# A nanobody against a Bacillota dTTP/UTP pyrophosphatase

The starting design was a nanobody set against a dTTP/UTP pyrophosphatase from Bacillota. Every structure and binding outcome here came from computation, with no experimental measurement.

Target: MIILASKSPRRRQLLSMMGLDFIVQTADIDETMDKSQTPAHEVAAVSARKAEKIAWEHPDDVIVSADTIVVIDGKILGKPKDEEDAARMLRLLSGRTHTVYTGLTVHADGESKTQVVGTDVTFRELTDAEIAAYIETKEPMDKAGSYGIQGYGSMFVSHLDGDYFCVMGLPVCTLAGMLRSAGVEILGQI

Starting nanobody: QVQLVESGGGVVQPGRSLRLSCAASGSSYELYGMGWYRQAPGKQRELVASINMKDGSINYADSVKGRFTISRDNSKNTMYLQMNSLKPEDTAVYYCYARFILGYTPKLLHLKSYWGQGTQVTVSS

Here is the predicted structure of the unmutated complex.
């Protein structure tokens, strides 16, 4: 049995695109990140904690988890607290390149492996009117860095260097390799 | 080579107590967590209790809450399960389970689990 340990509709969509049958099961975990560690270290730790919580209940299942963060100036941008915070984040990202990290965990056969995928995302300059209009859509309010690359936020991205699916929250190229290594058949291949 | 050695199983009457222990040896790797699973004849293996070695958080199966207590002695890499008020439905083989950190780099985390041989607990009048 494959278990997706994520509530994200985008991750569910992406895992389904890989032609896999799975169920969704999540548990509450402490997603607090240690600012004294690198962002990559912390996104890996959070992804692993999500998978581990499920793996203790399902030690014989294949478990997939992920965690996604937006990093600029060495700082992690989480979900906005309110609309003013969302505007602050969008102004901070405007006209600059930031890095999106997704930690990706596969638990199988008593082993858990987590890898981190990074993608550089460049925003064009944003106007205050655009930022206000985007926030009115509510799209940014449940997303790290106050934007989603799938949807209205796509109109802000002028360049990507890396994996688009990493920015969406599930790097399916990396995941396919991890699942094959764990004995899961992908496109008829192991 | 990792070894998990269980002890403390046996046959007891309902309402009595047993204390299981599990000693982890043979590894230079850091422990991530330890726990107890049990398997009754013809049933699937189920988690009984677990402890995270990094933050000390503990989880119990609903069927044992208030009766069983997991604890650790980090100086000896030993975990204990105190089983009070035992019931016939607690009859099972109890397995120690441990997860170790095999690798931890900025972009990679690798955990691996190991099972003990099991110790029989039988609760019968």
């Amino acid at each position: 049995m494959i278990i997706l340990a994520s509530k994200s509709p985008r991750r569910r969509q992406l895992l389904s695109m890989m032609g896999l049958d799975f169920i969704v099961q999540t548990a509450d975990i402490d997603e607090t990140m240690d600012k004294s560690q690198t962002p990559a270290h912390e996104v890996a730790a959070v992804s692993a904690r999500k998978a581990e919580k499920i793996a203790w209940e399902h030690p014989d299942d294949v478990i997939v988890s992920a965690d996604t963060i937006v990093v600029i100036d060495g700082k992690i941008l989480g979900k906005p607290k309110d609309e003013e915070d969302a505007a602050r984040m969008l102004r901070l990202l405007s006209g600059r390149t930031h890095t999106v990290y997704t930690g990706l965990t596969v638990h199988a056969d008593g082993e858990s492996k987590t890898q981190v995928v990074g993608t550089d995302v460049t925003f064009r300059e944003l106007t205050d009117a655009e930022i206000a209009a985007y926030i009115e859509t509510k799209e940014p309010m449940d997303k790290a860095g106050s934007y989603g690359i799938q949807g209205y936020g796509s109109m802000f991205v002028s360049h990507l260097d890396g994996d688009y699916f990493c920015v969406m929250g599930l790097p399916v190229c990396t995941l396919a390799g991890m699942l094959r290594s764990a004995g899961v058949e992908i496109l008829g291949q192991i | 080579q990792v070894q998990l050695v269980e002890s403390g199983g046996g046959v007891v009457q309902p309402g009595r107590s047993l204390r299981l222990s599990c000693a982890a040896s043979g590894s230079s790797y850091e422990l991530y967590g330890m726990g107890w699973y049990r398997q009754a004849p013809g049933k699937q293996r189920e988690l009984v209790a677990s402890i995270n070695m990094k933050d000390g958080s503990i989880n119990y199966a609903d069927s044992v809450k208030g009766r069983f207590t997991i604890s650790r002695d980090n100086s000896k890499n030993t975990m204990y399960l105190q089983m009070n008020s035992l019931k016939p439905e607690d009859t099972a083989v109890y397995y120690c389970y441990a997860r170790f950190i095999l690798g931890y780099t900025p972009k990679l985390l690798h955990l691996k689990s190991y099972w003990g041989q099991g110790t029989q607990v039988t609760v019968s009048s």

Numbering runs sequentially along each chain, without an antibody scheme, and residues belong to the nanobody unless assigned to the target.

The nanobody's CDR3 loop ran alongside a target strand, pairing backbones with target G110, S112, T114 and V116, and laid side chains against the neighbouring helix. Y37, L47, S50, Y97 and R99 surrounded target W56 on that helix. Salt bridges joined R99 to target E52 and R45 to target D60. Each round altered the parent, meaning the best design up to that point.

## Along the helix and strand

Round 1 tried Y32V/R99K. Both original residues rested against target E52, and R99 also touched target W56. The predicted verdict was unchanged binding, so the parent stayed. V32 had no lasting contact, while K99 lost the tryptophan but kept the salt bridge, suggesting that either positive side chain could serve.

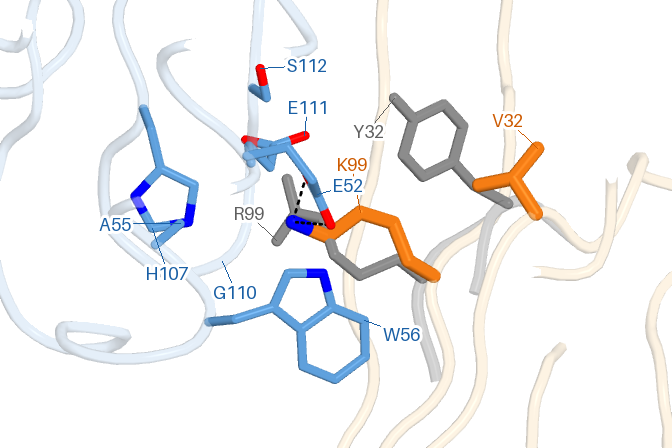
Y32V/R99K near target E52 and W56, with old side chains gray, new ones orange and target residues blue. Throughout, dashed lines are the polar contacts of just the one model drawn; some don't hold up in repeat predictions, and the text doesn't count them.

In round 2, K107Q replaced a lysine that met target V116 through both packing and a backbone hydrogen bond. With glutamine swapped in, the nanobody was predicted to bind much like the parent, which was retained. Only the backbone bond survived, so the lysine's packing and charge probably contributed little.

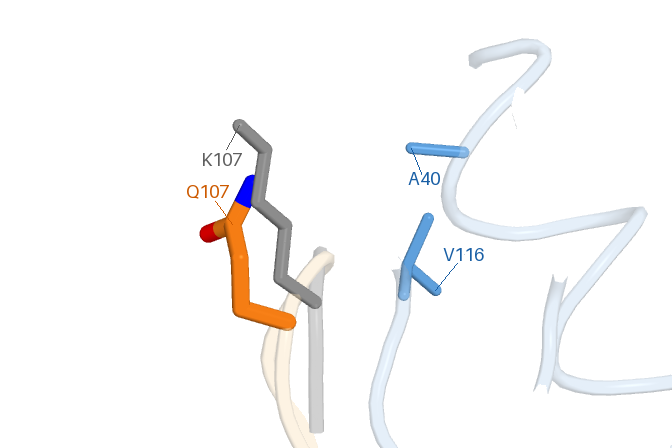
K107Q with target A40 and V116.

Round 3 made L109W, where leucine touched target A48 and paired backbones with target T114. The replacement was neutral for predicted affinity and was not kept. Tryptophan also reached target A45, but K107 lost its backbone bond and Y104 and L111 lost some packing, perhaps cancelling the benefit.

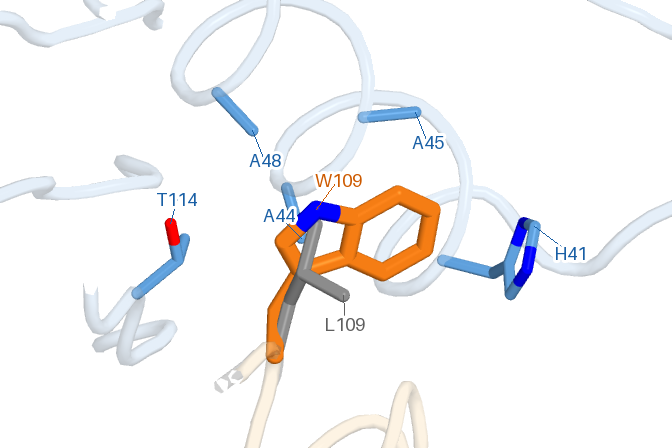
L109W with target A45, A48 and T114.

Round 4 combined G33R, at a glycine grazing target W56, with L109Q, at the same leucine. I read the prediction as a large loss for binding, and the pair was dropped. No reliable pose emerged. Arginine may have crowded the tryptophan, or polar glutamine may have suited the alanine surface poorly.

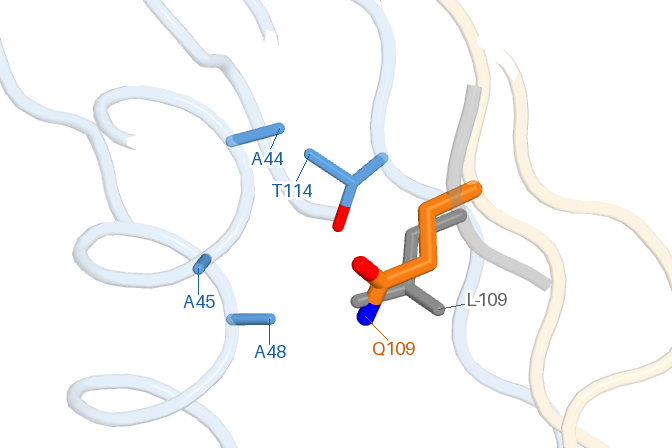
L109Q with target A44, A45, A48 and T114.

Round 5 tested L109Y, again replacing the leucine against target A48. The computed verdict was no real change, leaving the parent in place. Tyrosine touched target A45, A48 and T114, but K107 again lost its backbone bond. Aromatic rings apparently fitted here without a net advantage.

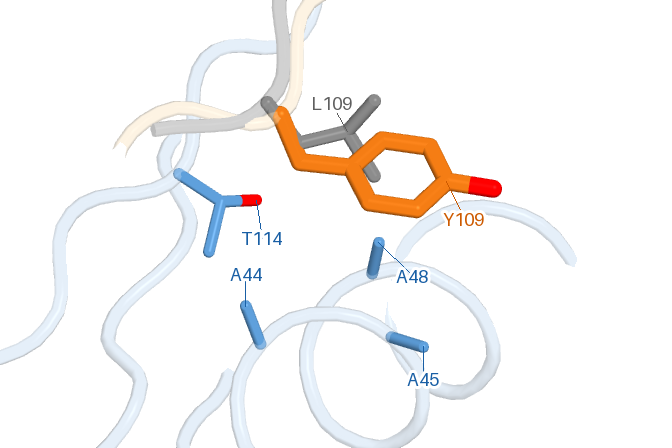
L109Y with target A45, A48 and T114.

Round 6 introduced G35N at another glycine just brushing target W56. Swapping in asparagine gave a far weaker predicted binder, which was discarded. Its placement was too uncertain to read contacts from, but glycine, having no side chain, may have left room that the tryptophan needed.

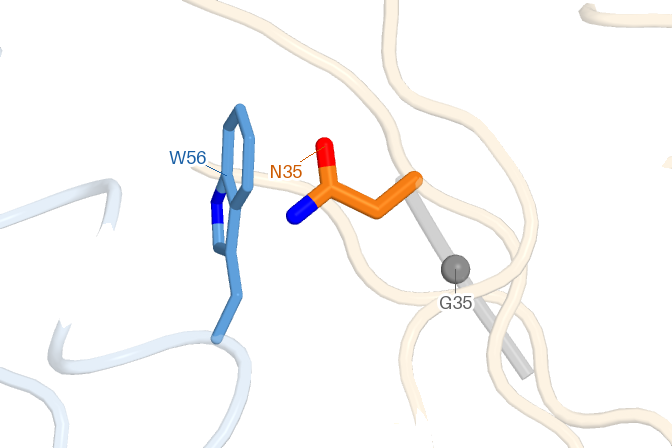
G35N beside target W56.

In round 7, K107Y replaced the lysine paired with target V116. The replacement enhanced predicted affinity and became the parent. Tyrosine lay against target K113 and Q115, while L108 gained packing with target A44 and a backbone bond to target T114. The loop seemed to have shifted, so the gain may have reflected both the broad ring and its resettled neighbours.

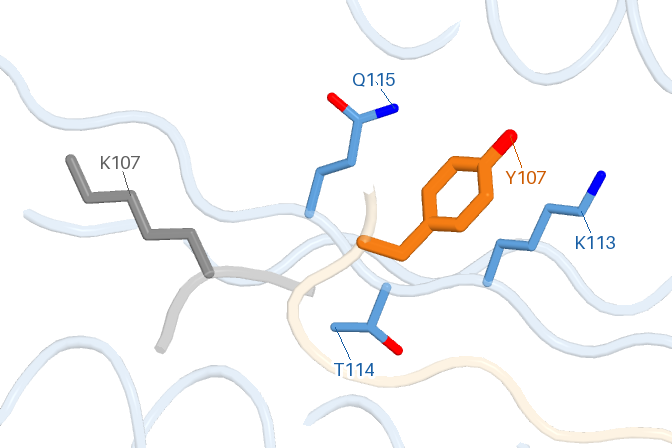
K107Y with target K113, T114 and Q115, the old binder laid onto the new pose.

## CDR2 and the CDR3 side chains

Round 8 paired K54Y with L111I. K54 had no persistent contact, while L111 touched target E52 and paired with target S112. To my eye, the prediction showed a large gain, and both were carried forward.

Y54 settled against target R49, and I111 kept only the backbone bond. N52 gained a hydrogen bond to target W56 and Y104 bonded to target H41, while Y107 left target K113 and Q115. A ring plausibly suited arginine's flat, positive group better than lysine did, though this round could not divide the credit.

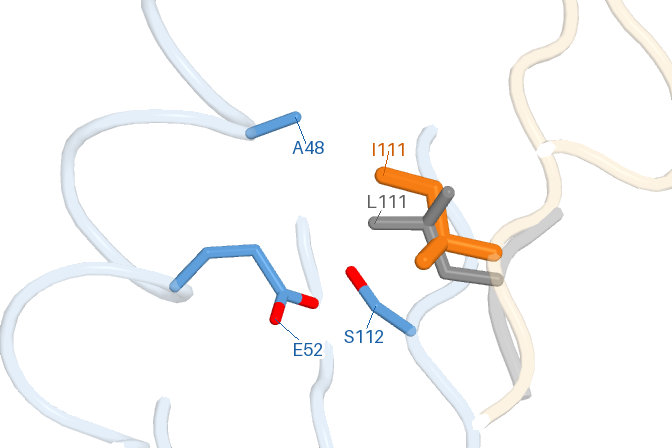
L111I with target A48, E52 and S112.

Round 9 tried I51L/Y54S, where I51 skimmed target W56 and Y54 leaned on target R49. The predicted verdict was reduced binding, so neither was kept. L51 remained marginal, serine hardly reached the arginine, and N52 lost its bond to target W56. The missing ring was the likelier cause, although it was not isolated.

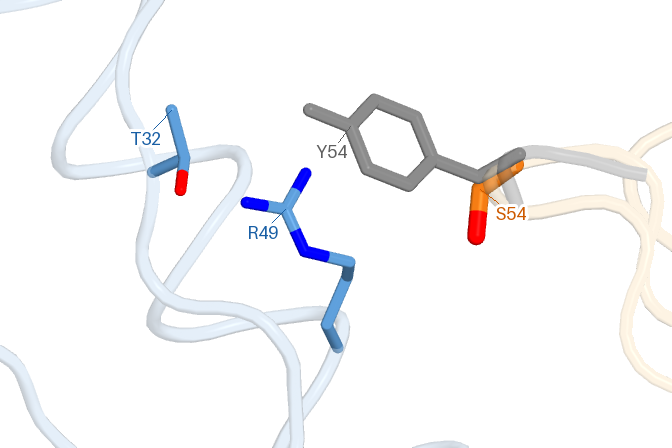
Y54S with target T32 and R49.

Round 10 made L108G, removing a side chain that now rested on target Q115. With glycine swapped in, the nanobody was predicted to bind more weakly, and leucine stayed. G108 only grazed target T114, and L109 lost contact with target A44. Lost packing and a floppier backbone could both have contributed.

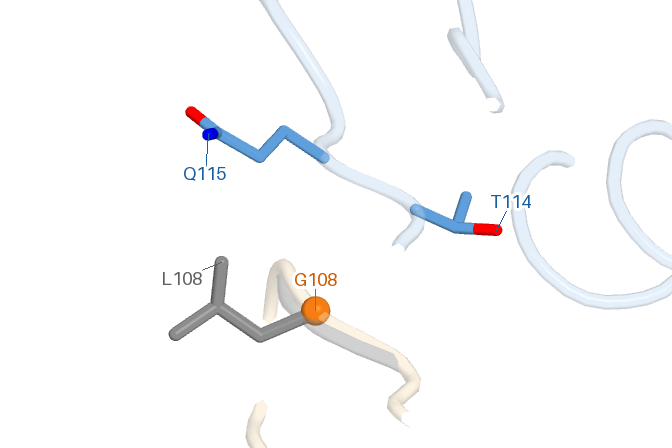
L108G with target T114 and Q115.

In round 11, Y104F removed the hydroxyl from a tyrosine that packed against and hydrogen-bonded to target H41. The replacement left predicted affinity about level and was not adopted. Phenylalanine lost the bonds but touched target H41, A44 and A45, suggesting that ring packing could compensate.

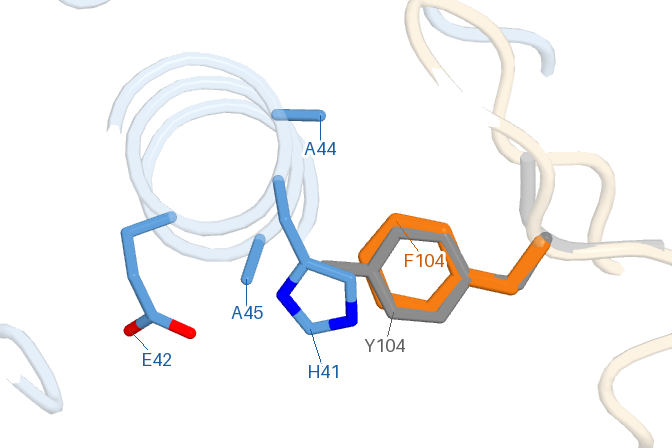
Y104F with target H41, A44 and A45.

## Around target W56 and its helix

Round 12 tested G33F, at a glycine on the fringe of target W56. As I saw it, this was a severe predicted loss, and glycine stayed. The model found no dependable pose. Together with the arginine variant of round 4, this suggested too little room for a large side chain.

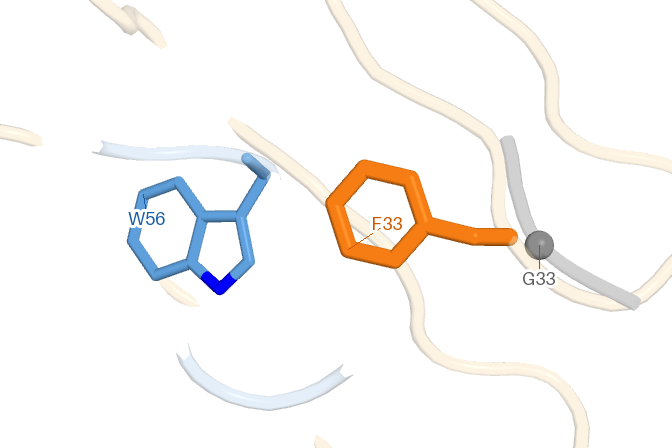
G33F beside target W56.

Round 13 combined L109I/I111F. L109 touched target A44, and the two residues paired backbones with target T114 and S112, respectively. The computed verdict was sharply reduced binding, and the parent stood. Both backbone bonds persisted, I109 spread over target A44, A45 and A48, and F111 reached target E52. However, N52 and Y104 lost their hydrogen bonds, so one or both new shapes may have displaced the wider interface.

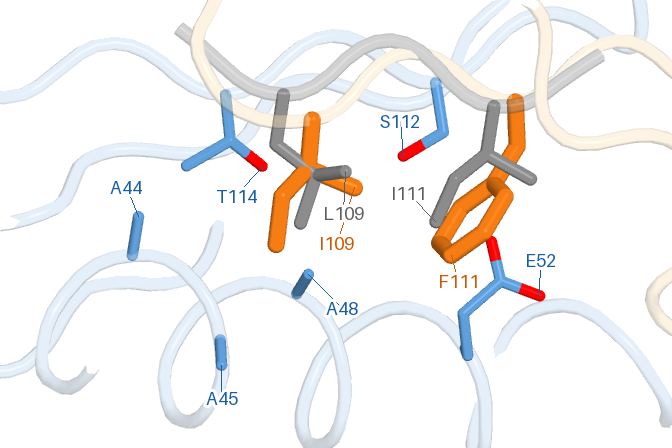
L109I/I111F with target A44, A45, A48, E52, S112 and T114.

Round 14 placed G35H at the other glycine bordering target W56. Swapping in histidine produced a much weaker predicted binder, which was set aside. As with asparagine, no trustworthy pose appeared, consistent with a space too tight for either side chain.

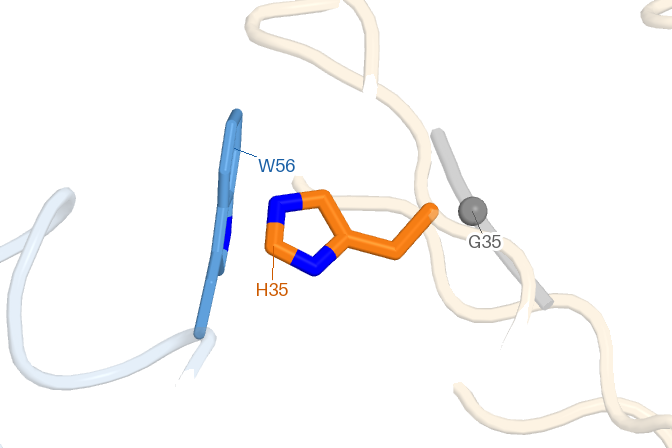
G35H beside target W56.

In round 15, Y54V alone replaced the ring against target R49. The replacement reduced predicted affinity, so tyrosine remained. Valine held no stable contact, and hydrogen bonds were lost at N52, Y104 and Y107. Like serine, it was probably too short to reach across the arginine.

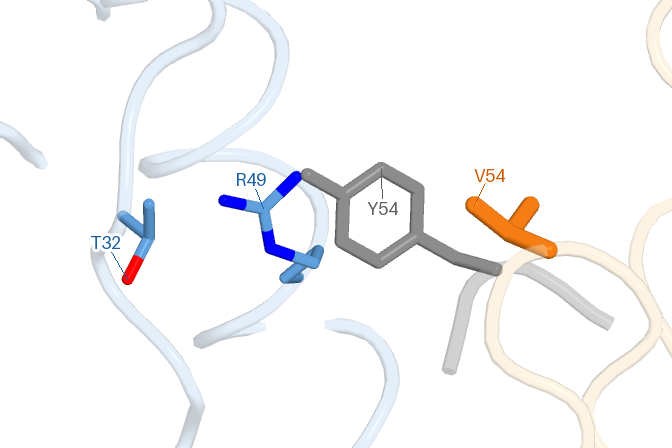
Y54V with target T32 and R49.

Round 16 made N52D, at the asparagine hydrogen-bonded to target W56. My reading of the prediction was a gain for binding, and this became the parent. Aspartate kept the bond, pressed against the tryptophan and formed a salt bridge with target K53. It likely helped by adding a complementary charge with almost no change in shape.

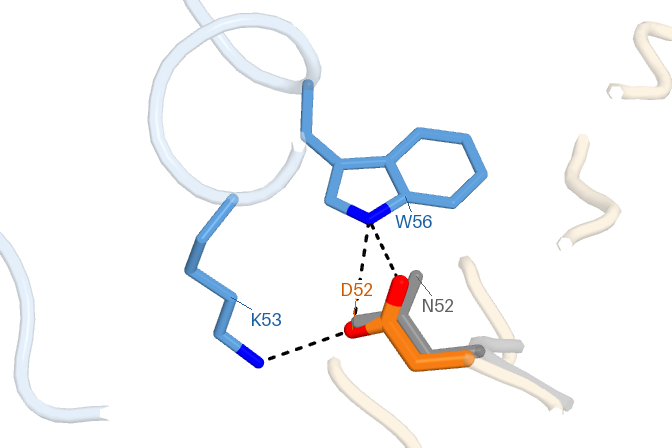
N52D with target K53 and W56.

Round 17 tried Y32L/Y104S, replacing the rings against target E52 and H41, respectively. The predicted verdict was weaker binding, and the pair was dropped. L32 made no sustained contact, and S104 scarcely met the histidine. Since an earlier parent had tolerated Y32V alongside R99K, losing the ring at 104 was the more plausible cause.

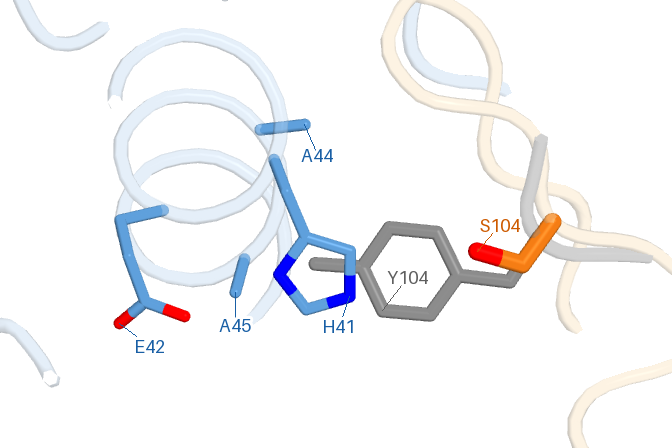
Y104S with target H41, A44 and A45.

Round 18 paired Y32F, at the ring against target E52, with I111T, at the residue backbone-bonded to target S112. With both swapped in, the nanobody was predicted to bind far more weakly, so the parent was kept. F32 preserved its contact and T111 added a hydrogen bond to target E52, but D52 lost hold of target W56. Putting polar threonine in a hydrophobic residue's place may have been costly, though neither replacement was tested alone.

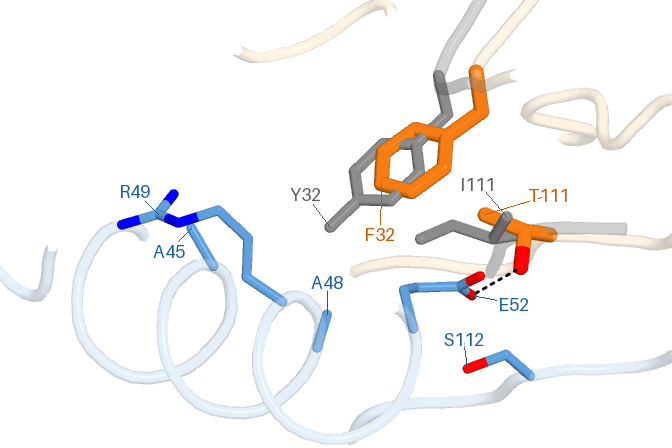
Y32F/I111T with target A48, R49, E52 and S112.

## What the target wants from a binder

The best design came from round 16 and carried N52D/K54Y/K107Y/L111I. Its predicted binding was far better than the start's, and its interface was modelled with confidence. In that model, Y107 lay against target A40, Y101 and V116.

Best design: QVQLVESGGGVVQPGRSLRLSCAASGSSYELYGMGWYRQAPGKQRELVASIDMYDGSINYADSVKGRFTISRDNSKNTMYLQMNSLKPEDTAVYYCYARFILGYTPYLLHIKSYWGQGTQVTVSS

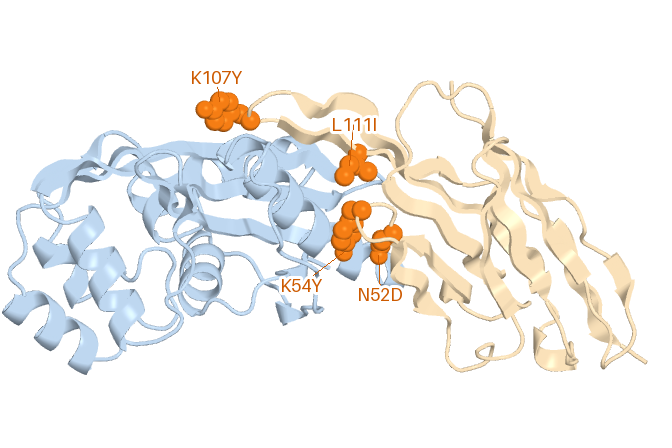
The whole final complex, with the target pale blue, the binder pale orange and side chains that differ from the start as orange spheres.

The predictions favored enclosing target W56 with Y37, L47, S50, Y97 and R99, while keeping glycine at 33 and 35. Along the helix, they favored aspartate at 52 for target K53, tyrosine at 54 for target R49, and an aromatic ring at 104 for target H41. Either arginine or lysine at 99 could pair with target E52.

Along the strand, they favored preserving CDR3's backbone pairing, with tyrosine at 107, leucine at 108 and 109, and isoleucine or leucine at 111. Larger rings at 109 brought no predicted gain. The changes to avoid were added bulk at 33 or 35 and small side chains at 54 or 108. Serine at 104 and phenylalanine or threonine at 111 also looked unfavorable, although each was seen only alongside another replacement.